# Mutating an antibody Fv against a HicA family toxin

The target was a HicA family toxin from a type II toxin-antitoxin system of Candidatus Daviesbacteria. The site spanned the end of a helix, the adjoining strands and loop, and the C-terminal region.

Target sequence: MPKIYTPKQVLSKFKKLGFVEDRQSGSHKILFHPQTQARAVIPVHIKELPKGTFAAILRESKITKKEFERV

Starting Fv: VH: QVQLVQSGAEVKKPGSSVKVSCKASGGSISNVITSWVRQAPGQGLEWMGGISAILGVVNYAQKFQGRVTITADESTSTAYMELSSLRSEDTAVYYCARGDEGIENHYLGFGVWGQGTLVTVSS VL: AIRMTQSPSSVSASVGDRVTITCRASQGIRKRLAWYQQKPGRAPKLLISTASNLQSGVPSRFSGGGSGRGFTLTISSLQLEDFATYYCQQSNSKVLTFGQGTKVEIK

Antibody residues are marked HC (heavy chain) or LC (light chain) and numbered sequentially along each chain; unmarked residues belong to the target. All structures and outcomes were computed rather than measured, with each mutation's effect inferred from how a predictive model rated the interface.

Initially, CDR-H2 lay against Leu17, His33, Gln35, Thr36, Ile63 and Glu67. Salt bridges joined framework HC Glu74 to Arg70 and LC Arg32 to Asp22. Each trial was built on and compared with the best design so far, called the reference.

## Trial 1

HC Asn105Lys left predicted binding about the same. The CDR-H3 asparagine had rested against Glu21 and hydrogen-bonded to it, while lysine found no steady partner despite its complementary charge. That hydrogen bond seemed dispensable, and the starting design remained the reference.

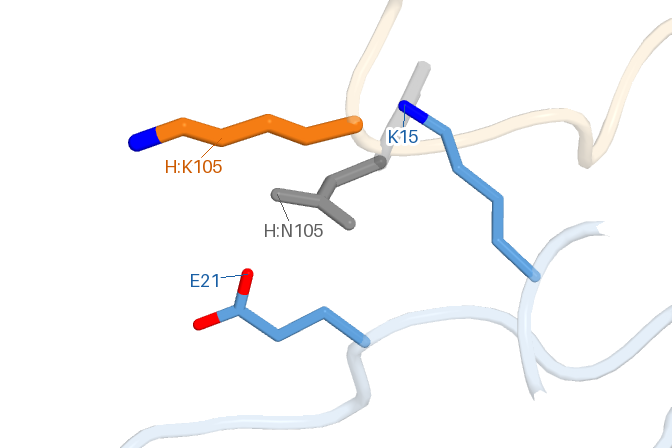
HC Asn105Lys is shown near Lys15 and Glu21, with the old side chain gray, the new one orange and target residues blue. Dashes in these pictures mark polar contacts in a single prediction; the text goes by what most predictions agree on, which may be fewer bonds.

## Trial 2

HC Ser30Thr/Val32Ser/Gly102Asn was predicted to bind more tightly and became the reference. None of the original residues had steady target contacts. In CDR-H1, HC Thr30 now grazed Lys16 and HC Ser32 grazed Lys16 and Leu17, while HC Asn102 in CDR-H3 still had no partner.

Elsewhere, HC Asn31 lost its packing against Lys16, and HC Val57 its backbone hydrogen bond to Gln35. These contacts did not explain the gain, and no single mutation could be credited.

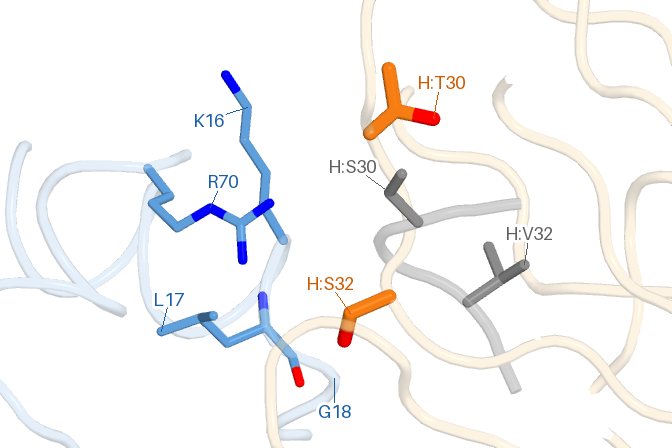
HC Ser30Thr and HC Val32Ser are shown with Lys16, Leu17, Gly18 and Arg70.

## Trial 3

HC Leu55Ser was predicted to bind far more weakly and was dropped. This CDR-H2 leucine had nestled against His33, Ile63 and Glu67; with serine, the complex could not be modelled with confidence. A short, polar side chain probably could not replace the nonpolar bulk covering that patch, though the uncertain pose left the details open.

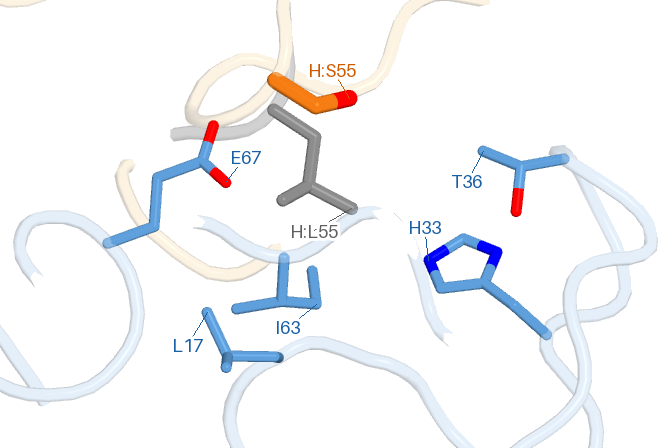
HC Leu55Ser is shown with Leu17, His33, Thr36, Ile63 and Glu67.

## Trial 4

LC Arg30Asn made no clear difference in the prediction, so the reference stood. The CDR-L1 arginine had formed a salt bridge with Asp22, which asparagine only brushed. Exposed salt bridges often contribute little because water competes for both charges, and that may have applied here.

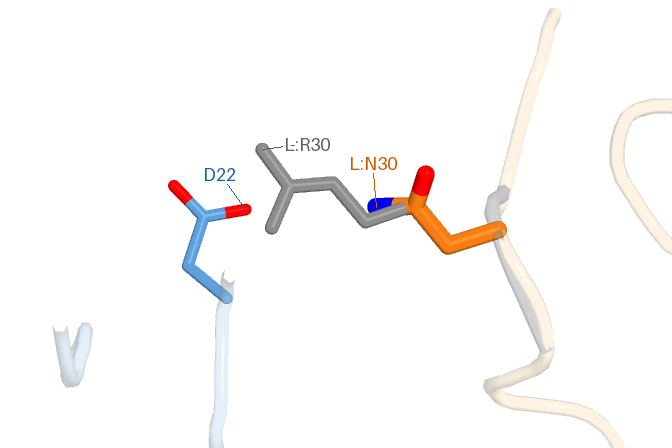
LC Arg30Asn is shown beside Asp22, with the old binder overlaid on the new pose.

## Trial 5

HC Tyr107Gly came out ahead in the prediction and was carried forward. The CDR-H3 tyrosine had leaned against Lys15, whereas glycine only skimmed Val20 and Glu21. The gains appeared elsewhere: HC Asn31 met Val71, and Gln35 acquired hydrogen bonds from HC Asn59 and the backbone of LC Lys94. Removing the bulky ring may have let the whole Fv settle better against the target.

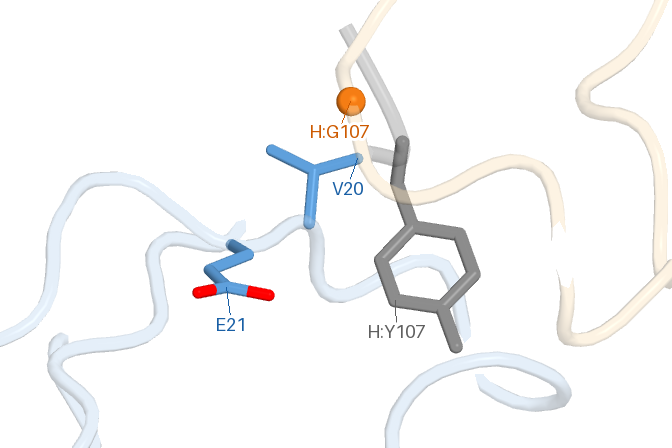
HC Tyr107Gly is shown with Val20 and Glu21, with the old binder overlaid on the new pose.

## Trial 6

HC Asn31Gln/Ser32Glu with LC Leu96Tyr was computed to be roughly neutral and was not kept. HC Gln31 preserved the contact with Val71, and HC Glu32 only grazed Lys15 and Lys16. In CDR-L3, tyrosine turned a faint contact with Gln35 into a hydrogen bond and packing against Pro34 and Gln35. LC Lys94 also leaned on Gln35, but HC Ile54 lost Glu67, so gains and losses may have cancelled.

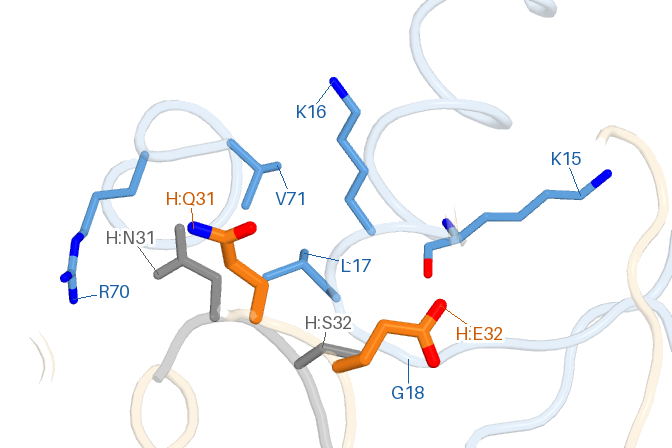
HC Asn31Gln and HC Ser32Glu are shown with Lys15 through Gly18, Arg70 and Val71.

## Trial 7

HC Ser32Asp/Asp100Glu/Gly107Thr was expected neither to help nor to hurt, leaving the reference in place. HC Asp32 went beyond serine's light contacts, making a backbone-to-backbone hydrogen bond with Lys16 and resting against Leu17. However, HC Glu100 lost the backbone hydrogen bond that aspartate had made to Lys15.

HC Thr107 skimmed Val20 and Glu21 as glycine had, suggesting room for a modest side chain. The HC Asn31 contact with Val71 and the LC Lys94 bond to Gln35 both disappeared.

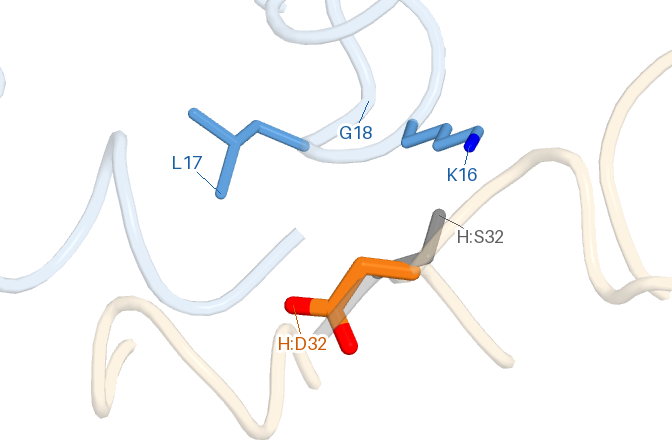
HC Ser32Asp is shown with Lys16, Leu17 and Gly18.

## Trial 8

For HC Asn31Leu/Gly50Ala with LC Thr50Gly, predicted affinity stayed about level, and the set was not adopted. HC Leu31 had a looser hold on Val71, and LC Gly50 gave up threonine's faint CDR-L2 contacts with Glu21 and Asp22. In exchange, the added methyl of HC Ala50 brought packing against Gln35, and HC Leu108 reached Pro34.

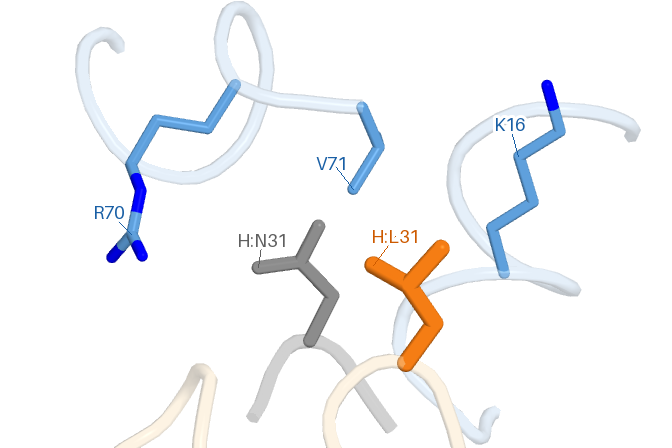
HC Asn31Leu is shown with Lys16, Arg70 and Val71.

## Trial 9

LC Arg30Lys tied with the reference in the prediction and was set aside. In this reference, the arginine sat near the like-charged Arg23; lysine had no steady target contact. Easing that possible repulsion brought no evident benefit. Together with trial 4, this suggested a tolerant position.

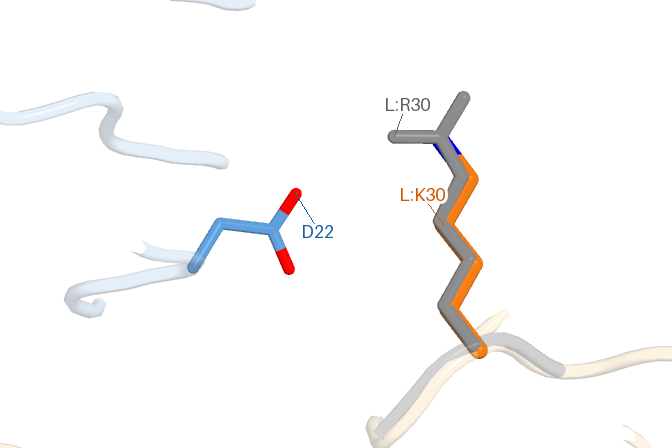
LC Arg30Lys is shown near Asp22.

## Trial 10

HC His106Tyr was expected to leave affinity essentially unchanged, so histidine stayed. It had lightly contacted Lys15 and Glu21 from CDR-H3, while the larger tyrosine lay more fully against Glu21. Extra aromatic contact with this charged residue apparently added little.

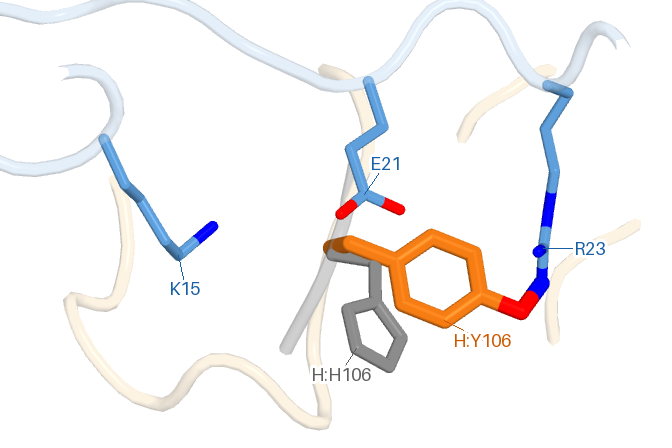
HC His106Tyr is shown with Lys15, Glu21 and Arg23.

## Trial 11

HC Ser52Ala was expected to enhance affinity and became the reference. The CDR-H2 serine had no steady target contact by this stage, and alanine only brushed His33. HC Ser32 gained a backbone-to-backbone hydrogen bond with Lys16, while HC Asn31 left Val71. Burying a hydroxyl without a partner costs energy, so removing it may have allowed a closer fit beside His33.

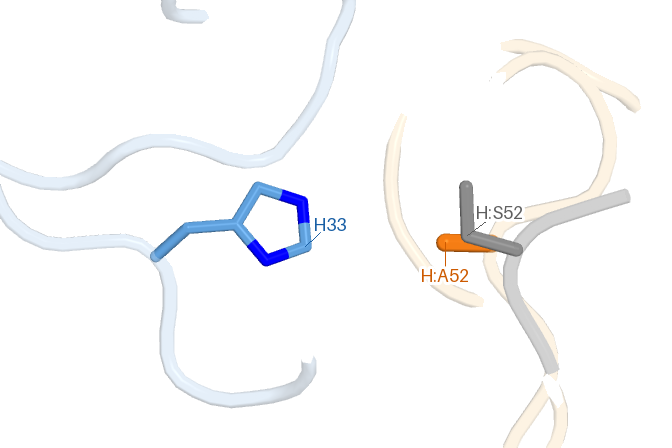
HC Ser52Ala is shown beside His33.

## Trial 12

HC Asn31Thr with LC Arg32Tyr/Asn92Ser came out behind in the prediction and was dropped. HC Thr31 still lay against Lys16, and LC Ser92 kept the backbone hydrogen bond to Gln37. In CDR-L1, LC Tyr32 retained the packing against Phe32 but traded the Asp22 salt bridge for hydrogen bonds to Asp22 and Arg39.

HC Asn102 gained a backbone hydrogen bond to Lys15, and LC Arg30 bridged to Asp22 while nearing Arg23. HC His106 lost its backbone pairing with Glu21. This trial alone could not separate the mutations' effects.

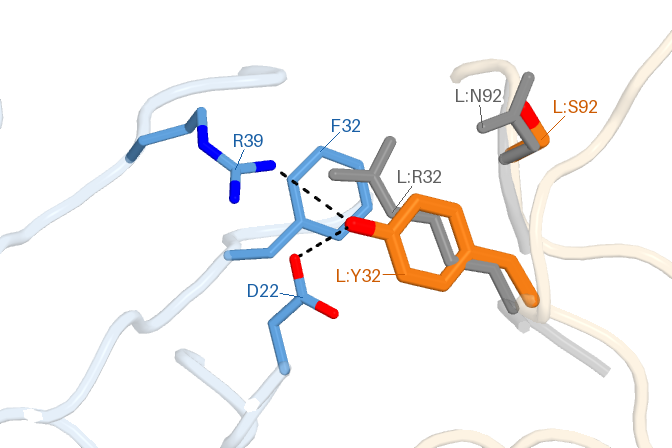
LC Arg32Tyr and LC Asn92Ser are shown with Asp22, Phe32 and Arg39.

## Trial 13

LC Arg32Tyr on its own was computed to be strongly unfavorable and was rejected. Tyrosine lay against Phe32 and Asp22 and hydrogen-bonded to the latter, but a neutral hydroxyl probably could not substitute for arginine's charge.

The disturbance also reached the heavy chain, where HC Ile33 lost Gly18 and Pro34, and HC His106 lost its bond with Glu21. A new hydrogen bond from LC Lys31 to the Asp22 backbone did not compensate.

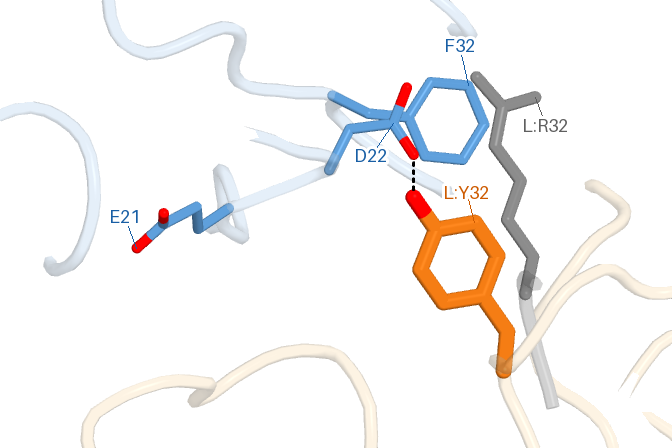
LC Arg32Tyr is shown with Glu21, Asp22 and Phe32.

## Trial 14

LC Asn92Ser alone had little effect on predicted binding, and the reference was retained. This CDR-L3 position bonded to Gln37 through its backbone, which serine did equally well, and LC Arg30 picked up a salt bridge with Asp22. That left LC Arg32Tyr as the likeliest cause of the decline in trial 12.

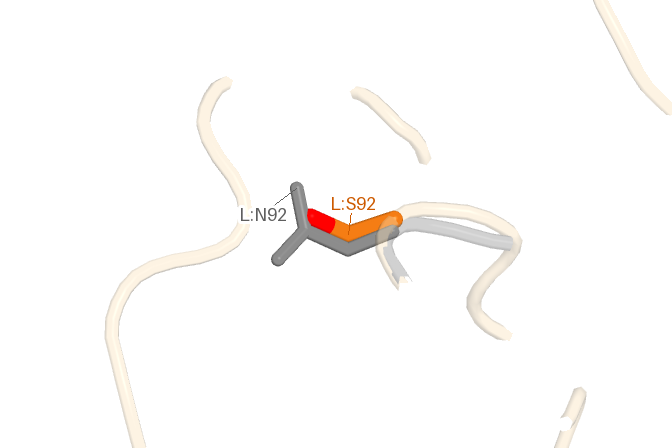
LC Asn92Ser is shown with no target residue close enough to draw.

## Trial 15

HC Gly107Pro with LC Arg30Lys/Arg32Tyr fell far behind in the prediction and was discarded. Proline grazed Val20 but no longer Glu21. LC Lys30 formed a salt bridge with Asp22, while LC Tyr32 again offered it a hydrogen bond in place of a charge. HC Ser32 lost its bond with Lys16, and HC Ile33 lost Gly18 and Pro34.

A nearby positive charge thus did not rescue this combination. Proline's own effect remained unclear, since LC Arg32Tyr could account for the decline.

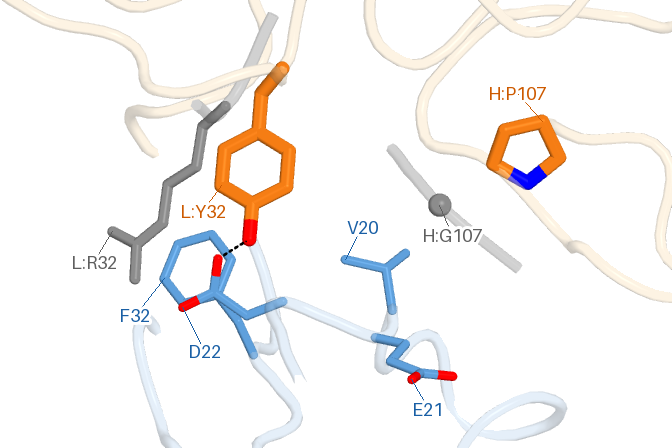
LC Arg32Tyr and HC Gly107Pro are shown with Val20, Glu21, Asp22 and Phe32.

## Trial 16

HC Ser32Asp/Ile54Arg/Ile103Tyr was expected to reduce affinity and was not kept. HC Asp32 maintained the Lys16 backbone bond and added contact with Leu17. HC Tyr103 reached Lys15 and hydrogen-bonded to Lys29, where isoleucine had made no steady contact.

In CDR-H2, HC Ile54 had covered Leu17, Glu67 and Arg70. Arginine kept only Leu17 of these, turning to Val71 and the Lys16 backbone. The HC Glu74 salt bridge with Arg70 and the HC His106 bond with Glu21 both vanished. A positive charge near Arg70 was a plausible cause, but it was never tested alone.

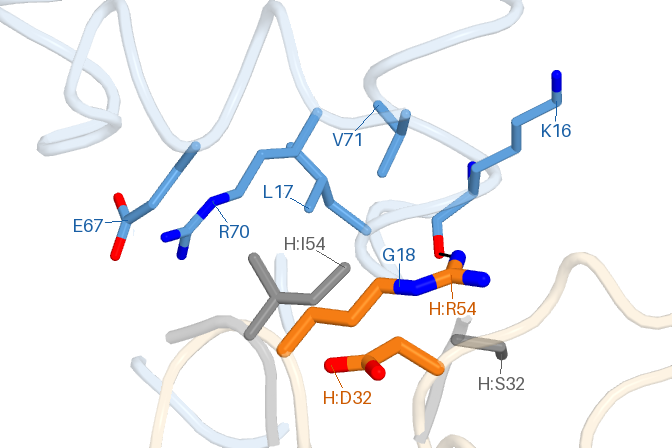
HC Ile54Arg and HC Ser32Asp are shown with Lys16, Leu17, Gly18, Glu67, Arg70 and Val71.

## Trial 17

HC Ser28Thr/Ile54Leu with LC Arg32Tyr was predicted to bind much more weakly, so the reference held. HC position 28 had no steady contact before or after. HC Leu54 kept Leu17 but lost Glu67 and Arg70, and LC Tyr32 again gave up the Asp22 salt bridge.

The backbone bonds of HC Ser32 and HC His106 disappeared, as did HC Val57's packing against Gln35, despite new contacts from HC Leu108 and LC Lys31. With LC Arg32Tyr present, leucine could not be judged separately.

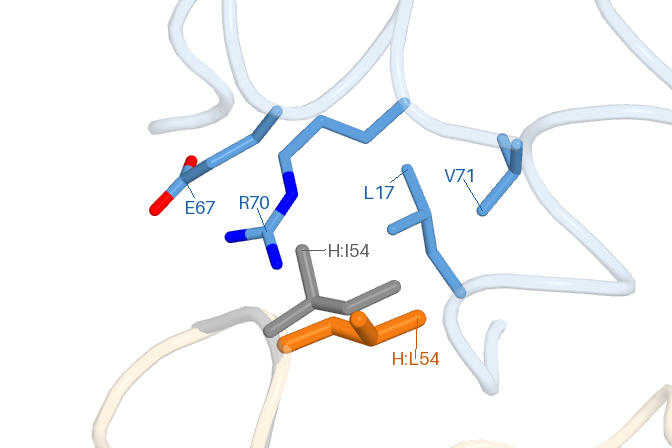
HC Ile54Leu is shown with Leu17, Glu67, Arg70 and Val71.

## Trial 18

HC Gly109Tyr was expected to hurt considerably and was rejected. Neither residue made steady target contact from this CDR-H3 position. Yet HC Ser32 and HC His106 lost their backbone bonds and HC Ile33 lost Gly18, while HC Leu108 gained Pro34. The effect was presumably indirect: the loop may have needed glycine's flexibility or lacked room for a ring.

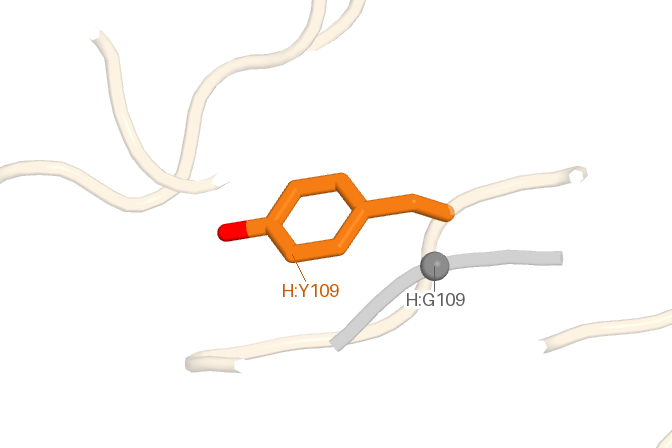
HC Gly109Tyr is shown with no target residue close enough to draw.

## The best design

The trial 11 design was the best overall, carrying HC Ser30Thr/Val32Ser/Ser52Ala/Gly102Asn/Tyr107Gly and an unchanged light chain. It was predicted to bind far more tightly than the start, with a confidently modelled interface.

Final Fv: VH: QVQLVQSGAEVKKPGSSVKVSCKASGGSITNSITSWVRQAPGQGLEWMGGIAAILGVVNYAQKFQGRVTITADESTSTAYMELSSLRSEDTAVYYCARGDENIENHGLGFGVWGQGTLVTVSS VL: AIRMTQSPSSVSASVGDRVTITCRASQGIRKRLAWYQQKPGRAPKLLISTASNLQSGVPSRFSGGGSGRGFTLTISSLQLEDFATYYCQQSNSKVLTFGQGTKVEIK

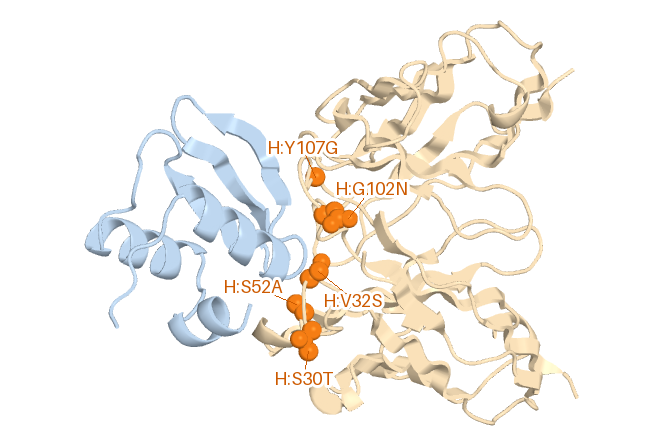
The final complex is shown with the target pale blue, the binder pale orange and side chains that differ from the start as orange spheres.

## What this target wants from a binder

The predictions favored two anchors most clearly: a sizeable hydrophobic side chain at HC Leu55, against His33, Ile63 and Glu67, and a positive one at LC Arg32, pairing with Asp22 while lying against Phe32.

Around these, the favored design used aliphatic side chains for packing: HC Ile54 against Leu17, Glu67 and Arg70, HC Ile33 against Gly18 and His33 through Gln35, HC Val57 against Gln35 and Thr36, and HC Leu108 against Val20. Acidic HC Glu74 paired with Arg70, and polar HC Asn59 bonded to Gln35. Backbone hydrogen bonds linked HC Ser32 to Lys16, HC His106 to Glu21, LC Asn92 to Gln37 and LC Lys94 to Gln35.

Small residues were favored at HC positions 52, 107 and 109, apparently letting those contacts form, while LC positions 30 and 92 and HC positions 105 and 106 tolerated the substitutions tried. The predictions argued against serine at HC 55, tyrosine at LC 32, HC 107 or HC 109 and, less certainly, arginine at HC 54.